# Design review: a minibinder for pantothenate synthetase

The target was pantothenate synthetase.

Target sequence: MIICRSIDAMRSQVRAWRREGLRIGFVPTMGFLHDGHLSLVDAAARRADRVVLSIFVNPTQFGPNEDFEAYPRDAARDEALCRARGVQALFYPERAAMYAADHSTWVVEEALTTGLCGRSRPGHFRGVTTVVTKLFNIVQPDVAVFGRKDAQQALVIERMVRDLDIPVEVVVAPICREADGLALSSRNVYLSPDERRRALCLSQGLRAAEARVAAGERRAAVLCADLAAAIQAAGGRVDYVECVSRRTLATLSTLDEPALLAVAAFFGRTRLIDNAYLG

Starting binder: MDDFEELLEFLDNFDFSDYDPDSLLDLMDPFMAFVEENPGDPEKLKEAFEYFRKVMKKMKKYNVSKELQFVFYEDFMEELEDGYGFEAVFRYLR

All structures, and every verdict on whether a swap helped or hurt binding, were computed rather than measured.

## Mutant 1: F49H, F52Y, E74A

Binder F49 rested on target F62, binder F52 had no stable partner, and binder E74 grazed target M30. Edited this way, the binder was predicted to bind about as strongly, so the starting sequence remained the working design.

H49 and Y52 both met target F62, while A74 made no lasting contact. An extra ring against F62 apparently brought no net benefit in this combination.

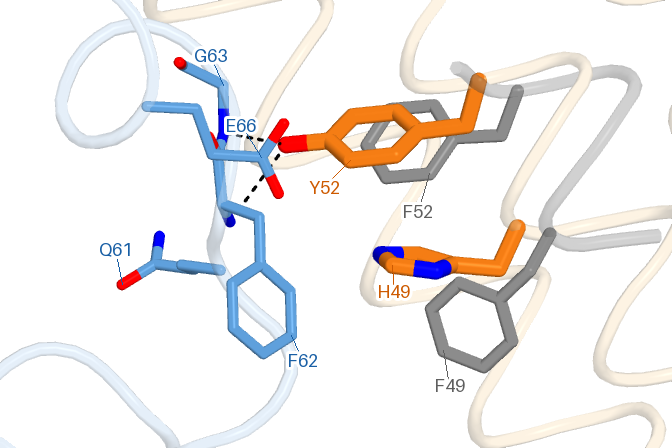
F49H and F52Y near target F62, with old side chains gray, new ones orange and target residues blue. Throughout, dashed lines are the polar contacts of just the one model drawn; the text follows the consensus of the predictions, so the two can differ.

## Mutant 2: V71A, E87D

Binder V71, in helix 4, sat against target S186, R187, V189 and Y190. Binder E87, in helix 5, touched target W106 and formed a salt bridge with R126. With both swaps applied, predicted binding was enhanced, and this became the working design.

A71 touched only target Y190, and D87 kept the bridge but left W106. Binder E74 gained a hydrogen bond to target S186. Alanine may have let the helix settle closer, though neither swap was tested alone.

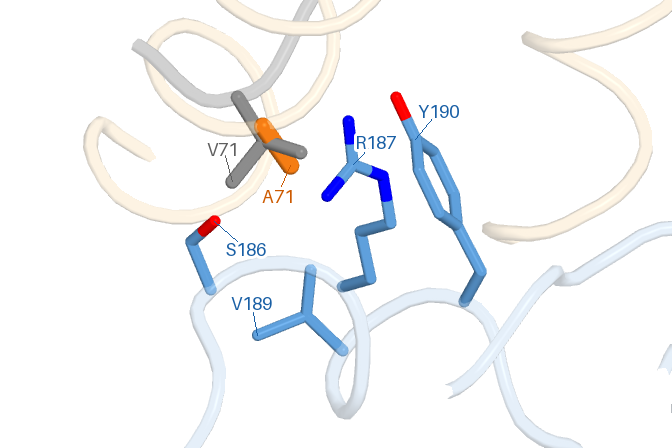
V71A beside target S186, R187, V189 and Y190.

## Mutant 3: D82N, F90N

Binder D82 paired with target R121, and binder F90 lay against target Y99 and W106. With these swaps, modelled affinity stayed about where it was, and neither was kept.

N82 touched R121 without a salt bridge, while N90 left the aromatic patch to hydrogen-bond with target R95. That bond may have offset the losses.

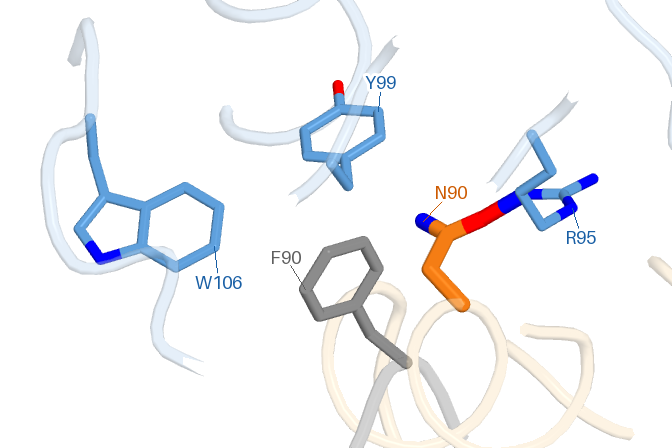
F90N among target R95, Y99 and W106.

## Mutant 4: D26Q, L93E

Binder D26 formed a salt bridge with target R269. Binder L93 touched target P59 and T60, and its backbone bonded to R95. The swaps left predicted affinity essentially as it was and were set aside.

Q26 stayed against R269 without the charge pairing, while E93 bridged to R95. One salt bridge was traded for another, which plausibly evened out.

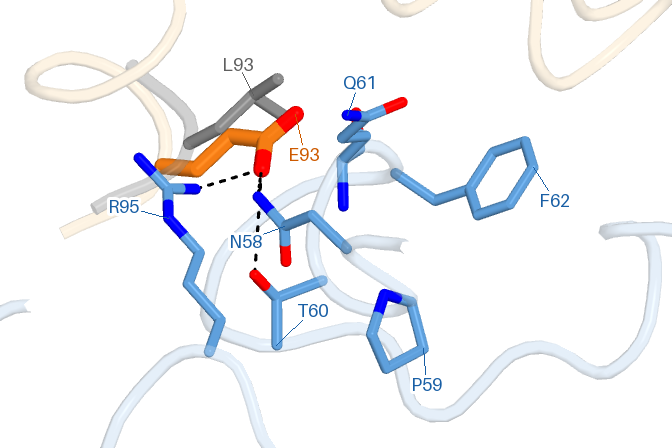
L93E near target P59, T60 and R95.

## Mutant 5: F52A, Y73W

Binder F52, in helix 3, now leaned on target Y71. Binder Y73, in helix 4, hydrogen-bonded to target N58 and touched P72. In this mutant the modelled interaction was strengthened, and both swaps entered the working design.

A52 had no stable contact, while W73 spread across target F62, Y71 and P72. Removing one ring may have made room for the larger indole, but the two contributions could not be separated.

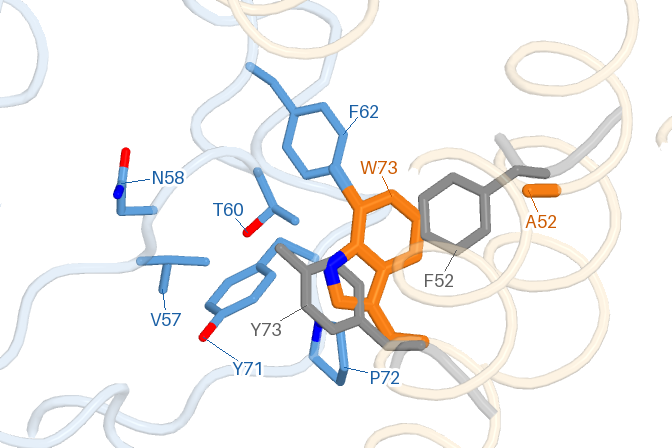
Y73W and F52A near target N58, F62, Y71 and P72.

## Mutant 6: W73Y, D82Q

Binder W73 covered target F62, Y71 and P72, and binder D82 bridged to target R121. This mutant was expected to bind about as well as the working design, which stayed unchanged.

Y73 settled against target Q61, F62 and F68, while Q82 only brushed S120 and R121. Either ring seemed acceptable at position 73, hinting that F52A had contributed to the previous gain.

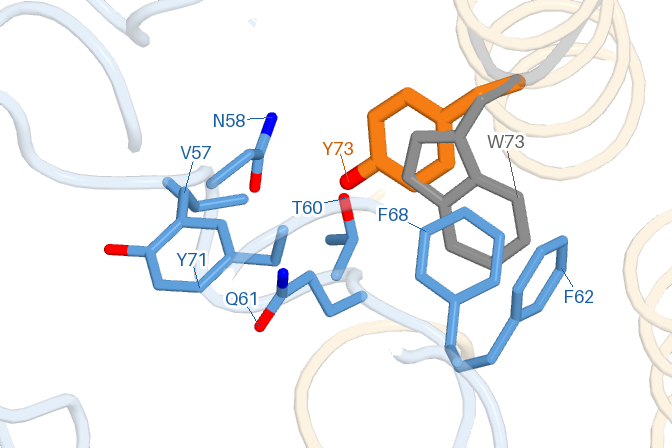
W73Y beside target Q61, F62 and F68.

## Mutant 7: W73Y, D82E

The same binder residues changed: W73 on the patch around target F62, and D82 opposite target R121. So edited, the binder was again predicted to bind about as strongly, and the swaps were dropped.

Y73 touched target V57, Q61, Y71 and P72 and bonded to the F62 backbone. E82 met S120 and R121 without a salt bridge, suggesting once more that this bridge was dispensable.

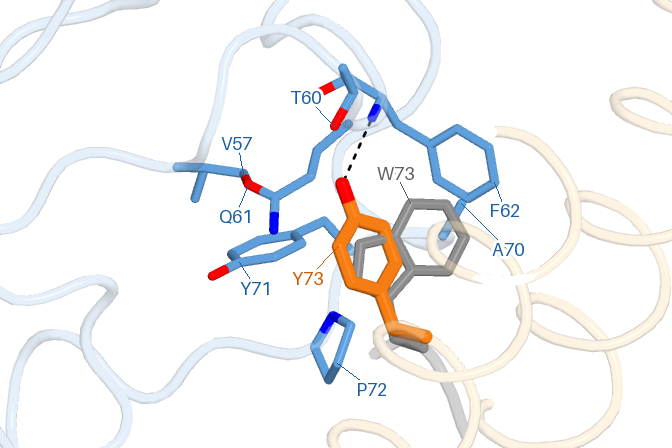
W73Y among target V57, Q61, F62, Y71 and P72.

## Mutant 8: F70Y, D87H

Binder F70 nestled against target F32, P72 and S186, and binder D87 paired with target R126. With these swaps applied, computed binding was reduced, so the working design stood.

Y70 lost S186, and H87 touched target W106 instead of bridging to R126. The missing negative charge or a poorly accommodated hydroxyl could each have been responsible.

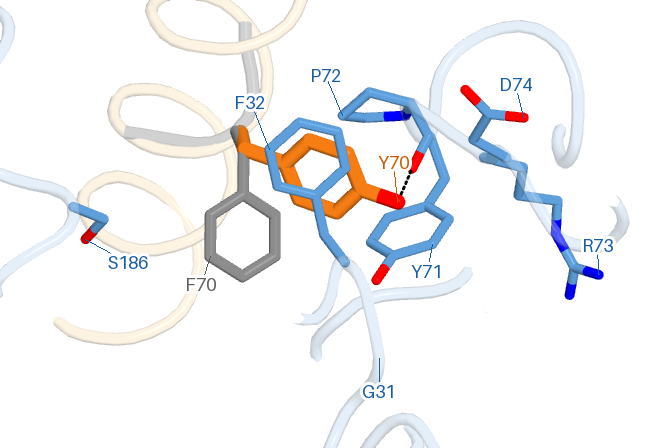
F70Y near target F32, P72 and S186.

## Mutant 9: D29E, A71H

Binder D29 bridged to target R269. Binder A71 touched target Y190 and bonded to it through its own backbone. With these swaps, predicted affinity fell sharply, and both were discarded.

E29 kept its bridge. H71 lost the Y190 bond and hydrogen-bonded to target S186, while binder F70 and E74 lost their contacts with that serine. Crowding by histidine seemed the likelier cause, although it was not isolated.

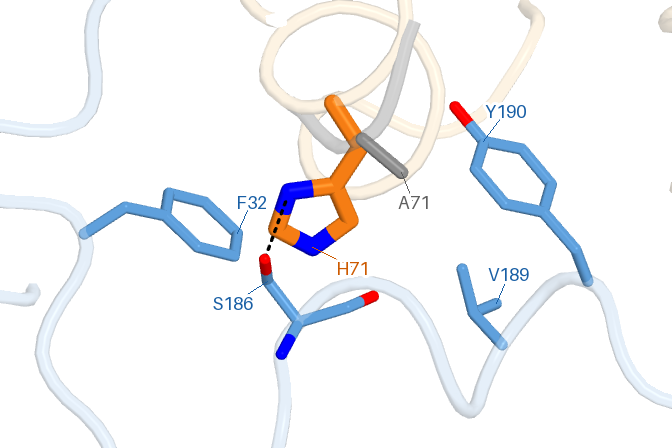
A71H beside target S186, V189 and Y190.

## Mutant 10: K66L, D82E

Binder K66 touched target F32 and bridged to target D74, while binder D82 paired with target R121. The swaps left computed affinity roughly as it was and were not adopted.

L66 lay against target F32, P72, R73 and D74, and E82 touched S120. Broader packing, and a new bridge from binder E78 to target R271, may have compensated for the lost charge pairs.

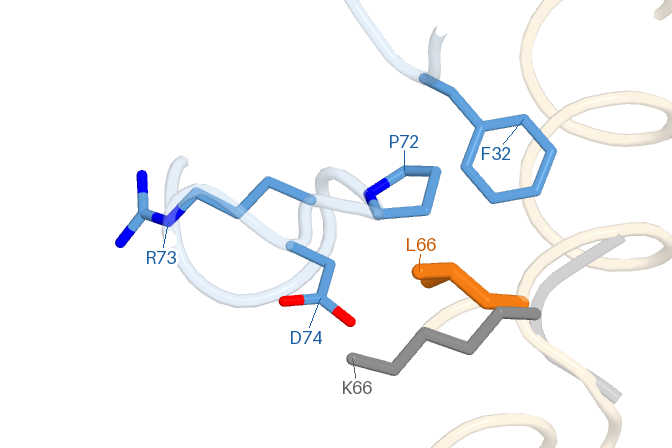
K66L near target F32, P72, R73 and D74.

## Mutant 11: D26R, F72W

Binder D26 paired with target R269. Binder F72 met target Y190 through packing and a backbone hydrogen bond. In this mutant the predicted interaction was preserved, and the working design was left alone.

R26 still touched R269, and W72 kept only the backbone bond. The charge reversal may have been tolerated because binder D29 remained available to pair with R269.

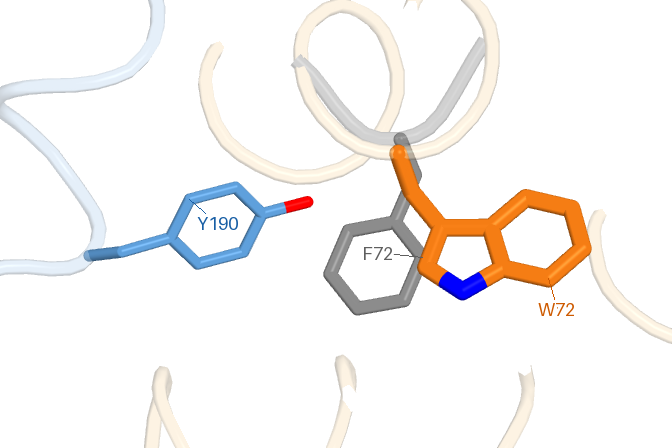
F72W beside target Y190.

## Mutant 12: L68Y, M77N

In helix 4, binder L68 rested on target V189 and Y190, and binder M77 scarcely reached target T60. This mutant was expected to bind more avidly than the working design and replaced it.

Y68 kept both contacts and added a hydrogen bond to the V189 backbone. N77 met target Q61 and F62, and binder M56 and W73 gained packing nearby. Either the new bond or a snugger fit against that loop could explain the gain.

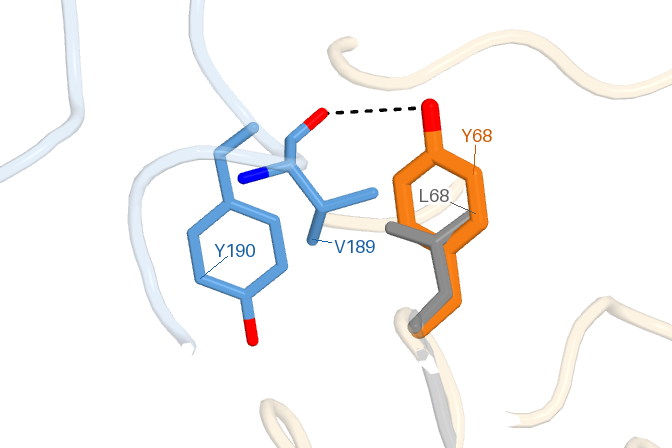
L68Y against target V189 and Y190.

## Mutant 13: Q69E, E78D

Binder Q69 touched target P72, and binder E78 formed a salt bridge with target R187. With these edits, the binder was predicted to bind far less strongly, and neither was retained.

The binder adopted a different pose, in which E69 had no stable partner and D78 hydrogen-bonded to target S186. The shorter acid may have failed to reach R187, or the new charge may have been unwelcome beside P72.

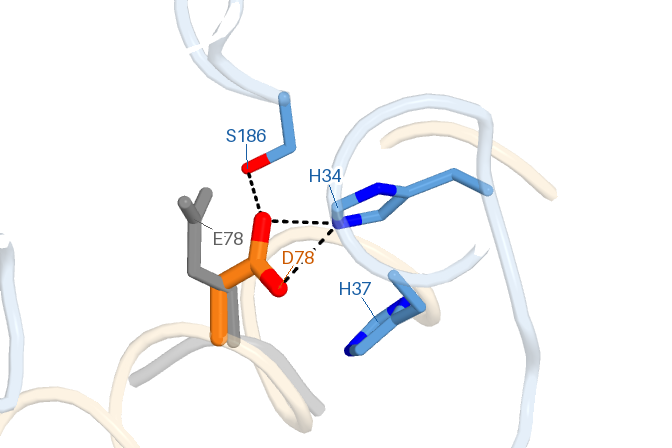
E78D near target H34, H37 and S186, with the old binder laid onto the new pose.

## Mutant 14: E79I, F86Y, V89I

Binder E79 had no lasting target contact. In helix 5, binder F86 touched target T60, W106, G123, H124 and G127, and binder V89 touched T60. With the swaps applied, modelled binding was enhanced, and all joined the working design.

I79 still lacked a partner, Y86 kept every contact but H124, and I89 remained on T60. The contacts did not explain the improvement.

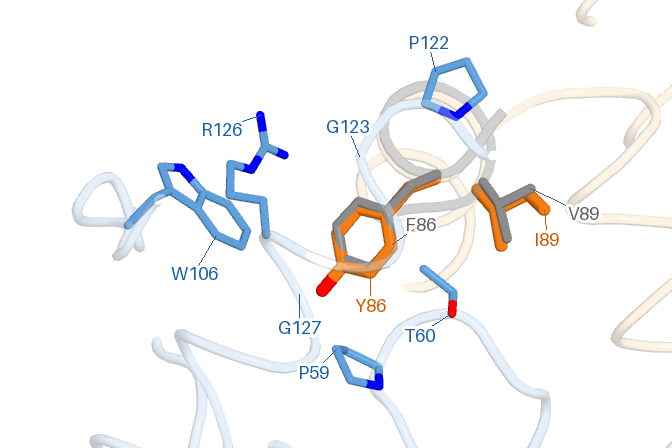
F86Y and V89I near target T60, W106, G123 and G127.

## Mutant 15: E67D, D87Y, I89L

Binder E67 touched target V189, binder D87 bridged to target R126, and binder I89 rested on target T60. With these swaps, predicted affinity fell steeply, and the working design was retained.

Binder D67 and L89 kept the same partners, while Y87 lay against W106 and R126 with no salt bridge. As in mutant 8, losing that bridge was a plausible cause, though other swaps accompanied it both times.

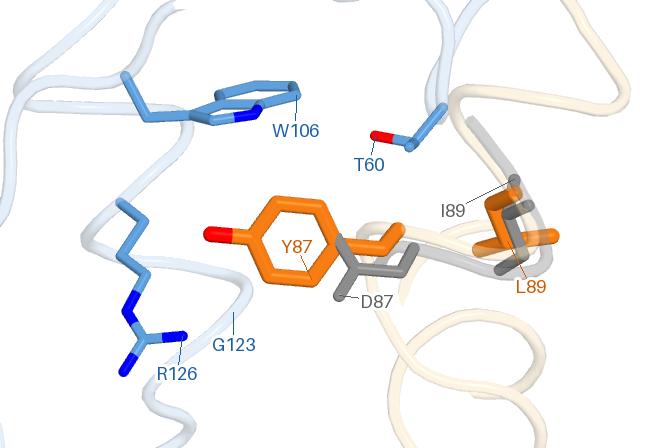
D87Y and I89L near target T60, W106 and R126.

## The final design

Mutant 14 was the best design and was predicted to bind far better than the start, with a confidently modelled interface. It carried F52A, L68Y, V71A, Y73W, M77N, E79I, F86Y, E87D and V89I.

Final binder: MDDFEELLEFLDNFDFSDYDPDSLLDLMDPFMAFVEENPGDPEKLKEAFEYARKVMKKMKKYNVSKEYQFAFWEDFNEILEDGYGYDAIFRYLR

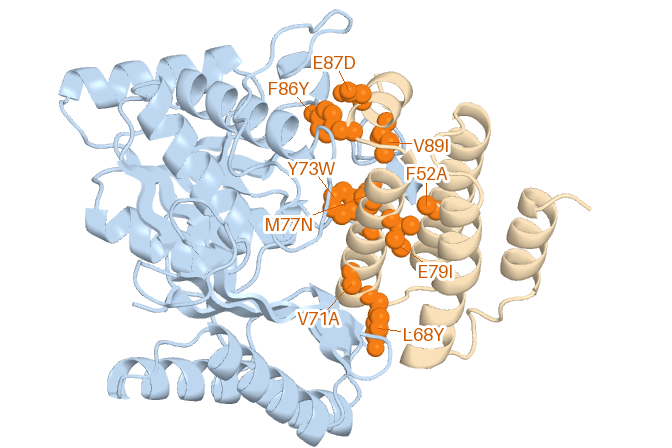
The final complex, with the target pale blue, the binder pale orange and side chains that differ from the start as orange spheres.

## What the predictions favored

Binder helix 4 carried much of the interface. Against target S186 to Y190, the predictions favored a small residue at binder position 71 and a tyrosine at 68 that reached the V189 backbone. Around target F62, they favored tryptophan or tyrosine at 73, with alanine at 52 and asparagine at 77. In helix 5, Y86, I89 and F90 covered the surface around target T60 and W106.

The favored designs kept glutamate at 78 for target R187 and an acid at 87 for target R126, whereas salt bridges from 26, 66 and 82 appeared expendable. The predictions argued against bulk at 71, a ring in place of the acid at 87, and a shortened acid at 78 combined with a new charge at 69. Because swaps were tested in groups, these positional preferences remained inferences.